The target is the G8 domain of the human cell surface hyaluronidase CEMIP2: RNWDPGQDSAKQVVIKEGDMLRLTSDATVHSIVIQDGGLLVFGDNKDGSRNITLRTHYILIQDGGALHIGAEKCRYKSKATITLYGKSDEGESMPTFGKKFIGVEAGGTLELHGARKASWTLLAR

The starting design is a 63-residue minibinder: MARFTVDKNGKMYVKLDDGSPIREFDAKKVAMTFDEEKAALVIRDKDTGESVEIPTDELRIIQ

The predicted pose of the binder on its target:
Amino acid sequence: RNWDPGQDSAKQVVIKEGDMLRLTSDATVHSIVIQDGGLLVFGDNKDGSRNITLRTHYILIQDGGALHIGAEKCRYKSKATITLYGKSDEGESMPTFGKKFIGVEAGGTLELHGARKASWTLLAR
Amino acid sequence: MARFTVDKNGKMYVKLDDGSPIREFDAKKVAMTFDEEKAALVIRDKDTGESVEIPTDELRIIQ
């Protein structure tokens, strides 16, 4: 399912069983939680021109949830940027991960398979 | 670059795209940083200082 949330910094997105959201354009949301059976996928195009930036306070991948940017055998051809934003007094604080994170809980999956030459930092837990 | 999973015991498994054997880390004891000069994600065990460098791709995470 194509997903284009636009710019809505107050929106918390919960991706649940049976939901597969394909991010197709730049987006700003408050936070993202991917629960059992949920999948968030960065959309790509064949010429590598989609260059998506997702801004969120955090992404939490729970048991059975997944976030995919590309795949091992089909690498993401565009550029993808995840910007973790917010001040400490504006965001939620998670016990294990803090306030700005991409966290993978037990049973969650994170797949990052972009085109060569990328610059990024990943915070796990 | 890699697939990251965490099991119920808090063990993080990292399967690199190059066919290397799966690496295991204690998810509570790792520090993960991006080294821009190496274009690599660096995963470091905080207790031992051992590290692995995972070549990044055209992916960016900005904090």
């Amino acid at each position: 399912r194509n997903w284009d949330p636009g710019q809505d910094s107050a929106k918390q997105v919960v991706i649940k069983e049976g939901d597969m959201l394909r991010l197709t354009s730049d987006a700003t949301v408050h936070s993202i939680v991917i629960q059992d059976g949920g999948l968030l996928v960065f959309g790509d195009n064949k010429d590598g021109s989609r260059n998506i930036t997702l801004r969120t306070h955090y992404i939490l991948i729970q048991d059975g949830g997944a976030l995919h940017i590309g795949a091992e055998k089909c690498r993401y051809k565009s550029k993808a940027t995840i910007t973790l934003y917010g001040k400490s007094d504006e965001g939620e604080s998670m016990p294990t991960f803090g306030k700005k994170f991409i966290g993978v809980e037990a049973g969650g999956t994170l797949e990052l398979h972009g085109a060569r030459k990328a610059s990024w930092t990943l915070l796990a837990r | 670059m890699a697939r990251f999973t965490v099991d119920k015991n808090g063990k993080m498994y990292v399967k690199l795209d190059d066919g290397s054997p799966i690496r295991e880390f204690d998810a509570k004891k790792v520090a993960m940083t991006f080294d821009e000069e190496k274009a690599a994600l660096v995963i470091r065990d905080k207790d031992t200082g051992e590290s692995v460098e995972i070549p990044t791709d055209e992916l960016r995470i900005i904090q």

The binder holds the site mainly by pairing strands. Its first strand runs along target residues G107 to L112, its last along A80 to L84, and their side chains reach a hydrophobic surface made of the target's I69, I102, V104, L110 and L112. The target loops around R75 and H113 border this surface. Every structure and effect on binding described here is a computational prediction, not a measurement. Each variant is made from the best design so far, the parent, and compared with it.

The predicted verdict on K28D/L59V is that binding worsens. In the parent, binder L59 rests against target I69, L112 and G114, while K28 makes no lasting contact. Valine may be too short to fill that space, but the variant cannot be placed on the target with confidence, and either replacement could be responsible. The starting design remains the parent.

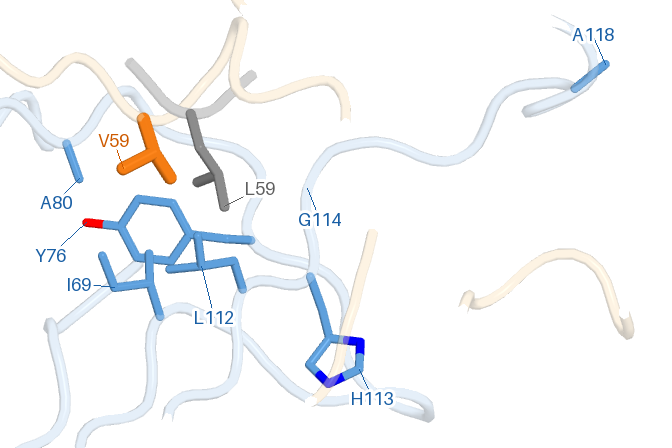
L59V beside target I69, L112 and G114, with the old side chain in gray, the new one in orange and target residues in blue. The close-ups each come from a single predicted structure, whose polar contacts are dashed; the description keeps to bonds found in a majority of the models.

For E37K/E58N, the computed call is a slight gain. Binder position 37 has no steady partner before or after. E58 bonded to target A80 and A115 through its main chain; N58 keeps the A80 pairing and hydrogen-bonds to the backbone of target Y76, S78 and A115. A short amide that both donates and accepts plausibly suits this loop backbone, although the charge reversal at 37 may contribute. Both replacements are carried forward.

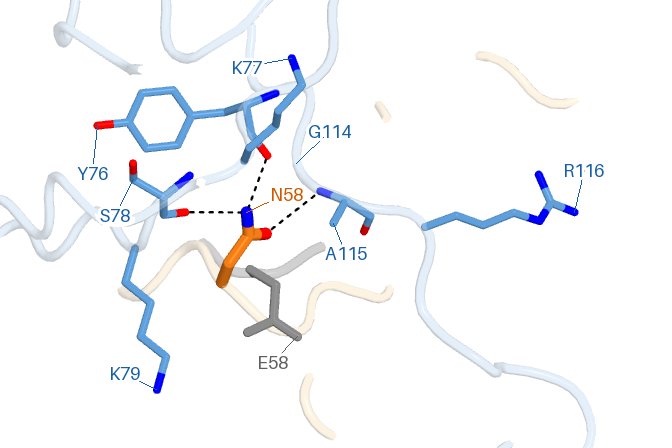
E58N among target Y76, S78 and A115.

The L59I variant's modelled grip on the target is tighter than the parent's. Isoleucine keeps the contacts with target I69, L112 and G114 and trades Y76 for H113, while binder D17 gains a hydrogen bond to that histidine. Since the two side chains are the same size, shape is the likely explanation: a beta-branched residue suits a strand, and isoleucine has more reach than valine. This becomes the parent.

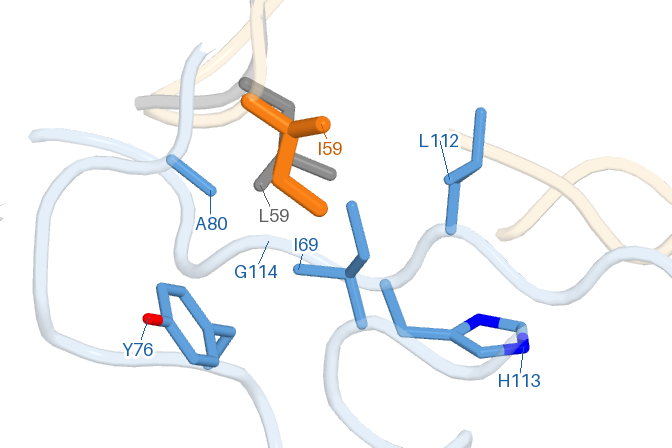
L59I against target I69, L112, H113 and G114.

Computed against that parent, D57G is probably negative for binding. The binder's aspartate lay against target G114 and hydrogen-bonded to its backbone, whereas glycine only grazes A115 and K117. Removing the side chain may loosen the loop leading into the binder's last strand. D57 stays.

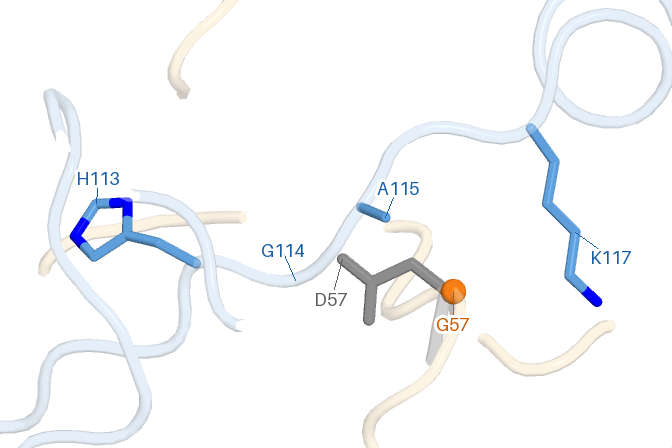
D57G near target G114, A115 and K117.

Modelling suggests that with M12F/N58L the binder loses affinity. M12 only brushed target V104, and phenylalanine finds no stable contact. L58 keeps the main-chain pairing with target A80 and lies against K77, S78, K79 and A115, but its side chain cannot make asparagine's hydrogen bonds. That is a plausible cost, though this pair alone cannot separate it from the added bulk at 12. Neither is kept.

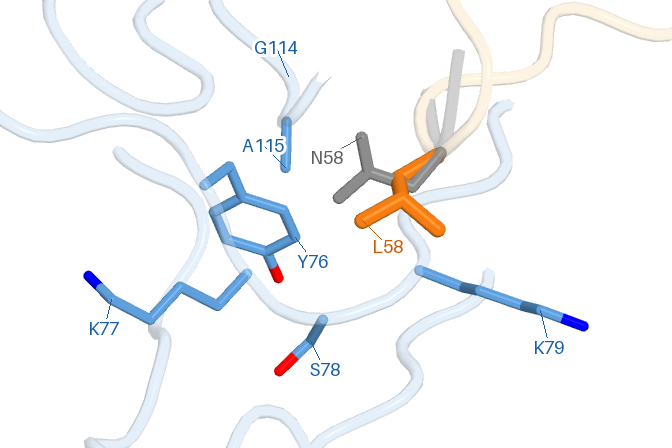
N58L beside target Y76 to K79 and A115.

The M1G variant is predicted to outperform the parent in binding. Methionine leaned on target L112 and paired with its backbone; glycine scarcely reaches L112 or H113. Elsewhere, binder N58 adds a hydrogen bond to the backbone of target K77, and binder I62 meets target T83. A smaller terminus may let the rest settle, but the local contacts do not explain the gain. G1 is carried forward.

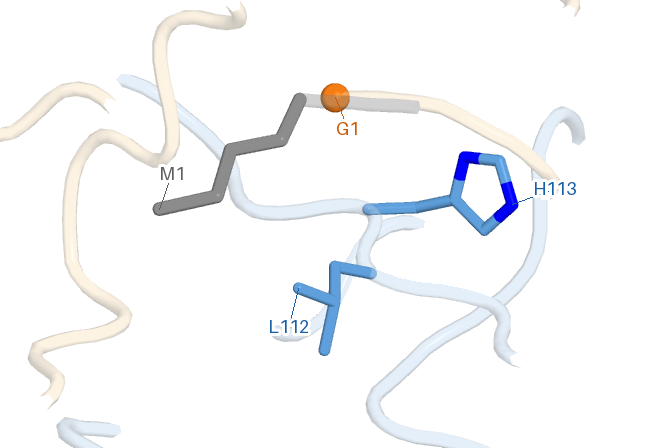
M1G next to target L112 and H113.

With A2G/F4L, the modelled verdict is improved binding. Both positions keep their main-chain hydrogen bonds, binder 2 to target L112 and binder 4 to target L110. The side chain at 4 shifts from L110 to V104, and binder I59 gains contact with target A80. Leucine may fit more comfortably between the paired strands, though the credit cannot be divided between the replacements. Both enter the parent.

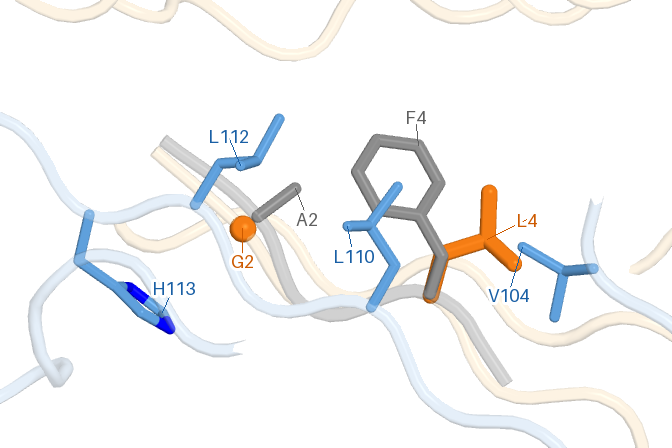
F4L and A2G alongside target V104, L110 and L112.

The predicted call for K8H is essentially no change. The binder's lysine forms a salt bridge with target D63, and histidine instead sits against that aspartate and hydrogen-bonds to it. One polar partner appears to substitute for the other, and the parent keeps K8.

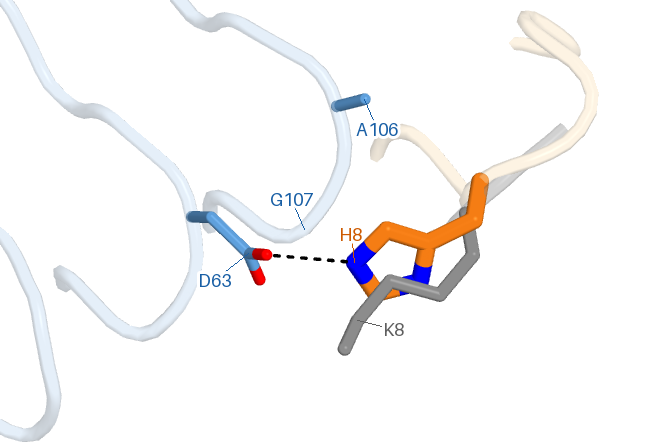
K8H near target D63, A106 and G107.

The R3K/D7L variant's grip is expected to be looser than the parent's. Lysine lies over target T109 and E111 as arginine did, and binder position 7 only skims target A106 and G107 with either side chain. The edited positions thus explain little, although farther off binder D17 loses its salt bridge to target R75. The pair is set aside.

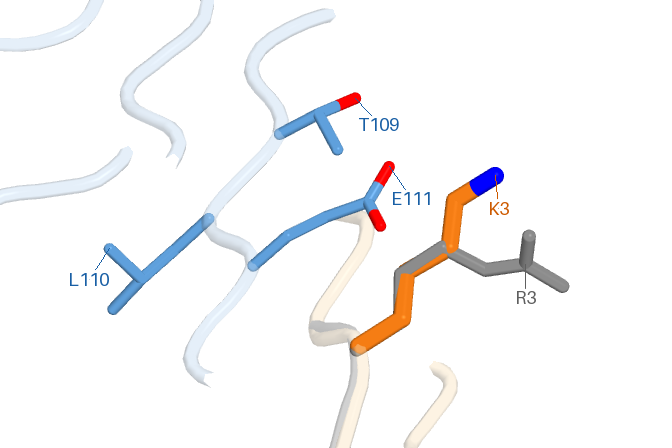
R3K, from R3K/D7L, over target T109, L110 and E111.

Computed on its own against the parent, R3K is flat for binding. Lysine retains the contacts with target T109 and E111 and forms a salt bridge to the latter, without evident benefit. This points to D7L, alone or in combination, as the liability in the previous variant, perhaps because it places a greasy side chain where there is little to bury it. The parent is unchanged.

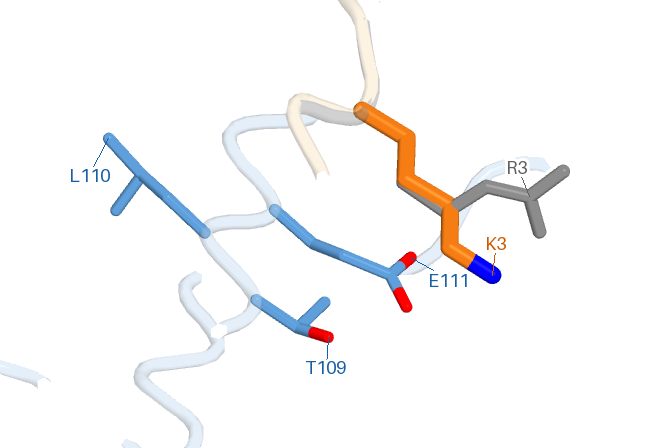
R3K alone over target T109, L110 and E111.

Modelling suggests that L4F/K8L costs the binder a great deal of affinity. Phenylalanine keeps the strand pairing and touches both V104 and L110 of the target. Leucine at 8 gives up the salt bridge to target D63 and rests on A106 instead. Losing a polar partnership that histidine preserved may matter, as may the return of the bulky ring, but neither is isolated here. L4 and K8 stay.

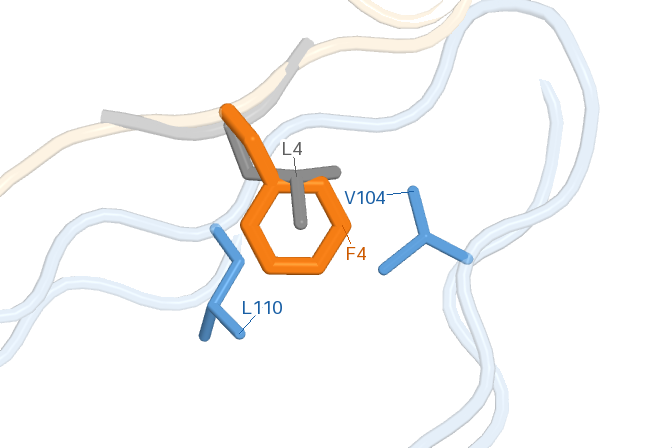
L4F against target V104 and L110.

The L4I variant's predicted binding parallels the parent's. Isoleucine maintains the backbone bond to target L110 and moves its side-chain contact from V104 to L110. This part of the hydrophobic surface seems to accept either aliphatic shape, and leucine is retained.

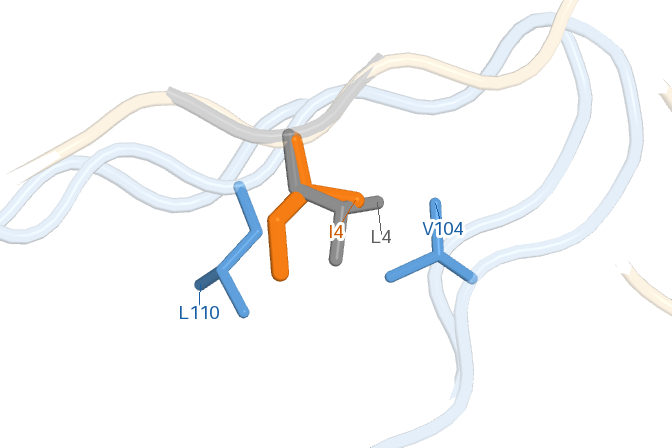
L4I against target V104 and L110.

For R3N/I59Y, the computed verdict is much worse binding. Asparagine at 3 still meets target E111 but no longer T109. Tyrosine at 59 keeps most of isoleucine's neighbours, losing target H113, while nearby binder D57 comes away from target A115 and R116. A large ring with a polar tip may crowd this hydrophobic recess and displace the adjacent loop, though R3N could share the blame. Neither is adopted.

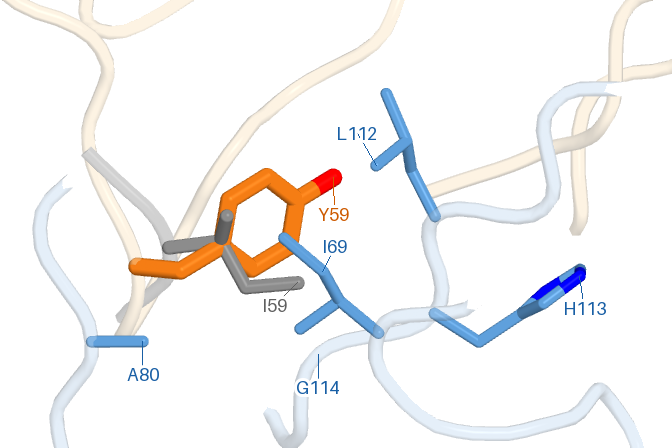
I59Y among target I69, A80, L112 and G114.

The T5L/D17E variant's modelled grip is slightly looser. Binder T5 sat against target T109, whereas leucine makes only glancing contact with G108 and T109, and binder R3 also loses touch with that threonine. Glutamate at 17 preserves the salt bridge to target R75 and the hydrogen bond to H113. The contacts hint at poorer packing along the first strand, without clearing D17E. The parent stands.

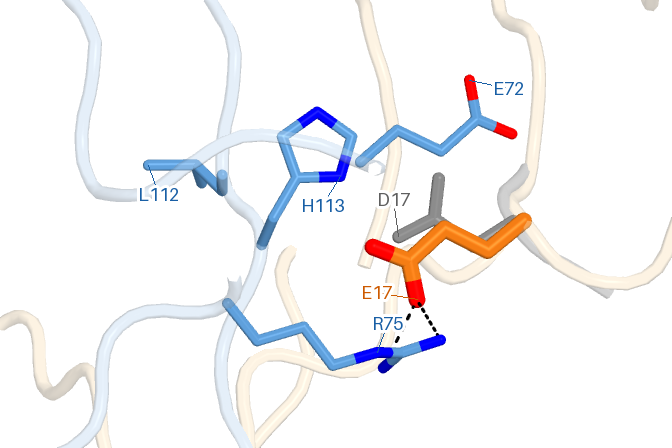
D17E near target E72, R75 and H113.

Computed alone against the parent, N58L is negative for binding. Leucine makes main-chain bonds to target A80 and A115, but the hydrogen bonds to the backbone of Y76, K77 and S78 disappear. The replacement is therefore unfavorable even without M12F, which supports the idea that this loop needs a polar partner more than a hydrophobic one. N58 stays.

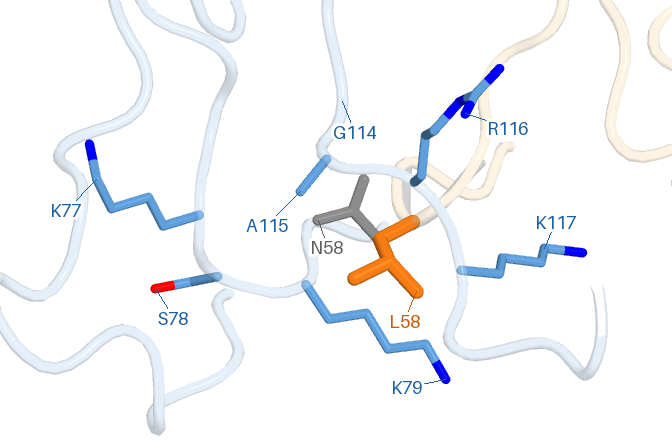
N58L beside target K77, S78, A115 and K117.

The best design overall carries M1G/A2G/F4L/E37K/E58N/L59I. It is predicted to bind far better than the start, with moderate confidence in the modelled interface.

Its sequence is: GGRLTVDKNGKMYVKLDDGSPIREFDAKKVAMTFDEKKAALVIRDKDTGESVEIPTDNIRIIQ

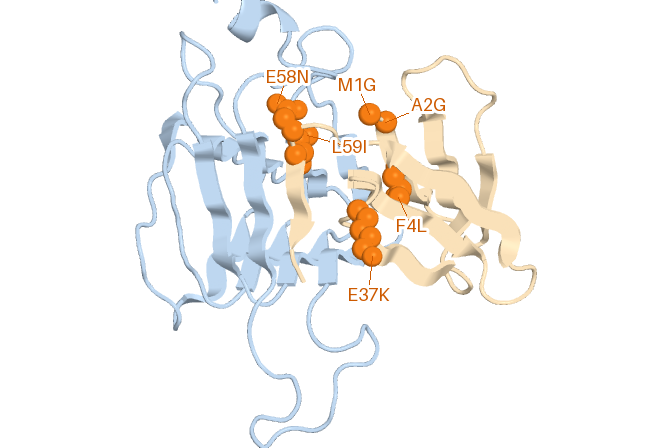
The final complex, with the target in pale blue, the binder in pale orange and side chains that differ from the start as orange spheres.

The predictions favor a binder that pairs with both target strands through its backbone, using positions 2, 4 and 6 along target G107 to L112, and 58, 60 and 62 along target A80 to L84. Between these strands they favor medium-sized aliphatic side chains: isoleucine at binder 59 against target I69 and L112, and leucine or isoleucine at 4. Binder V6 and I61, never varied, complete the packing at target V104 and I102. Glycine is preferred to methionine at position 1 and is accommodated at 2.

Around that core, the favored binder residues are polar: asparagine at 58 for the target's Y76 to S78 backbone, probably aspartate at 57, lysine or histidine at 8 for target D63, and arginine or lysine at 3 over target E111. Aspartate at 17 supplies a partner for target R75. The clearest thing to avoid is leucine at 58, and glycine at 57 is probably unhelpful. Valine or tyrosine at 59, phenylalanine at 4 and leucine at 5, 7 or 8 also call for caution, though each was judged only alongside another replacement.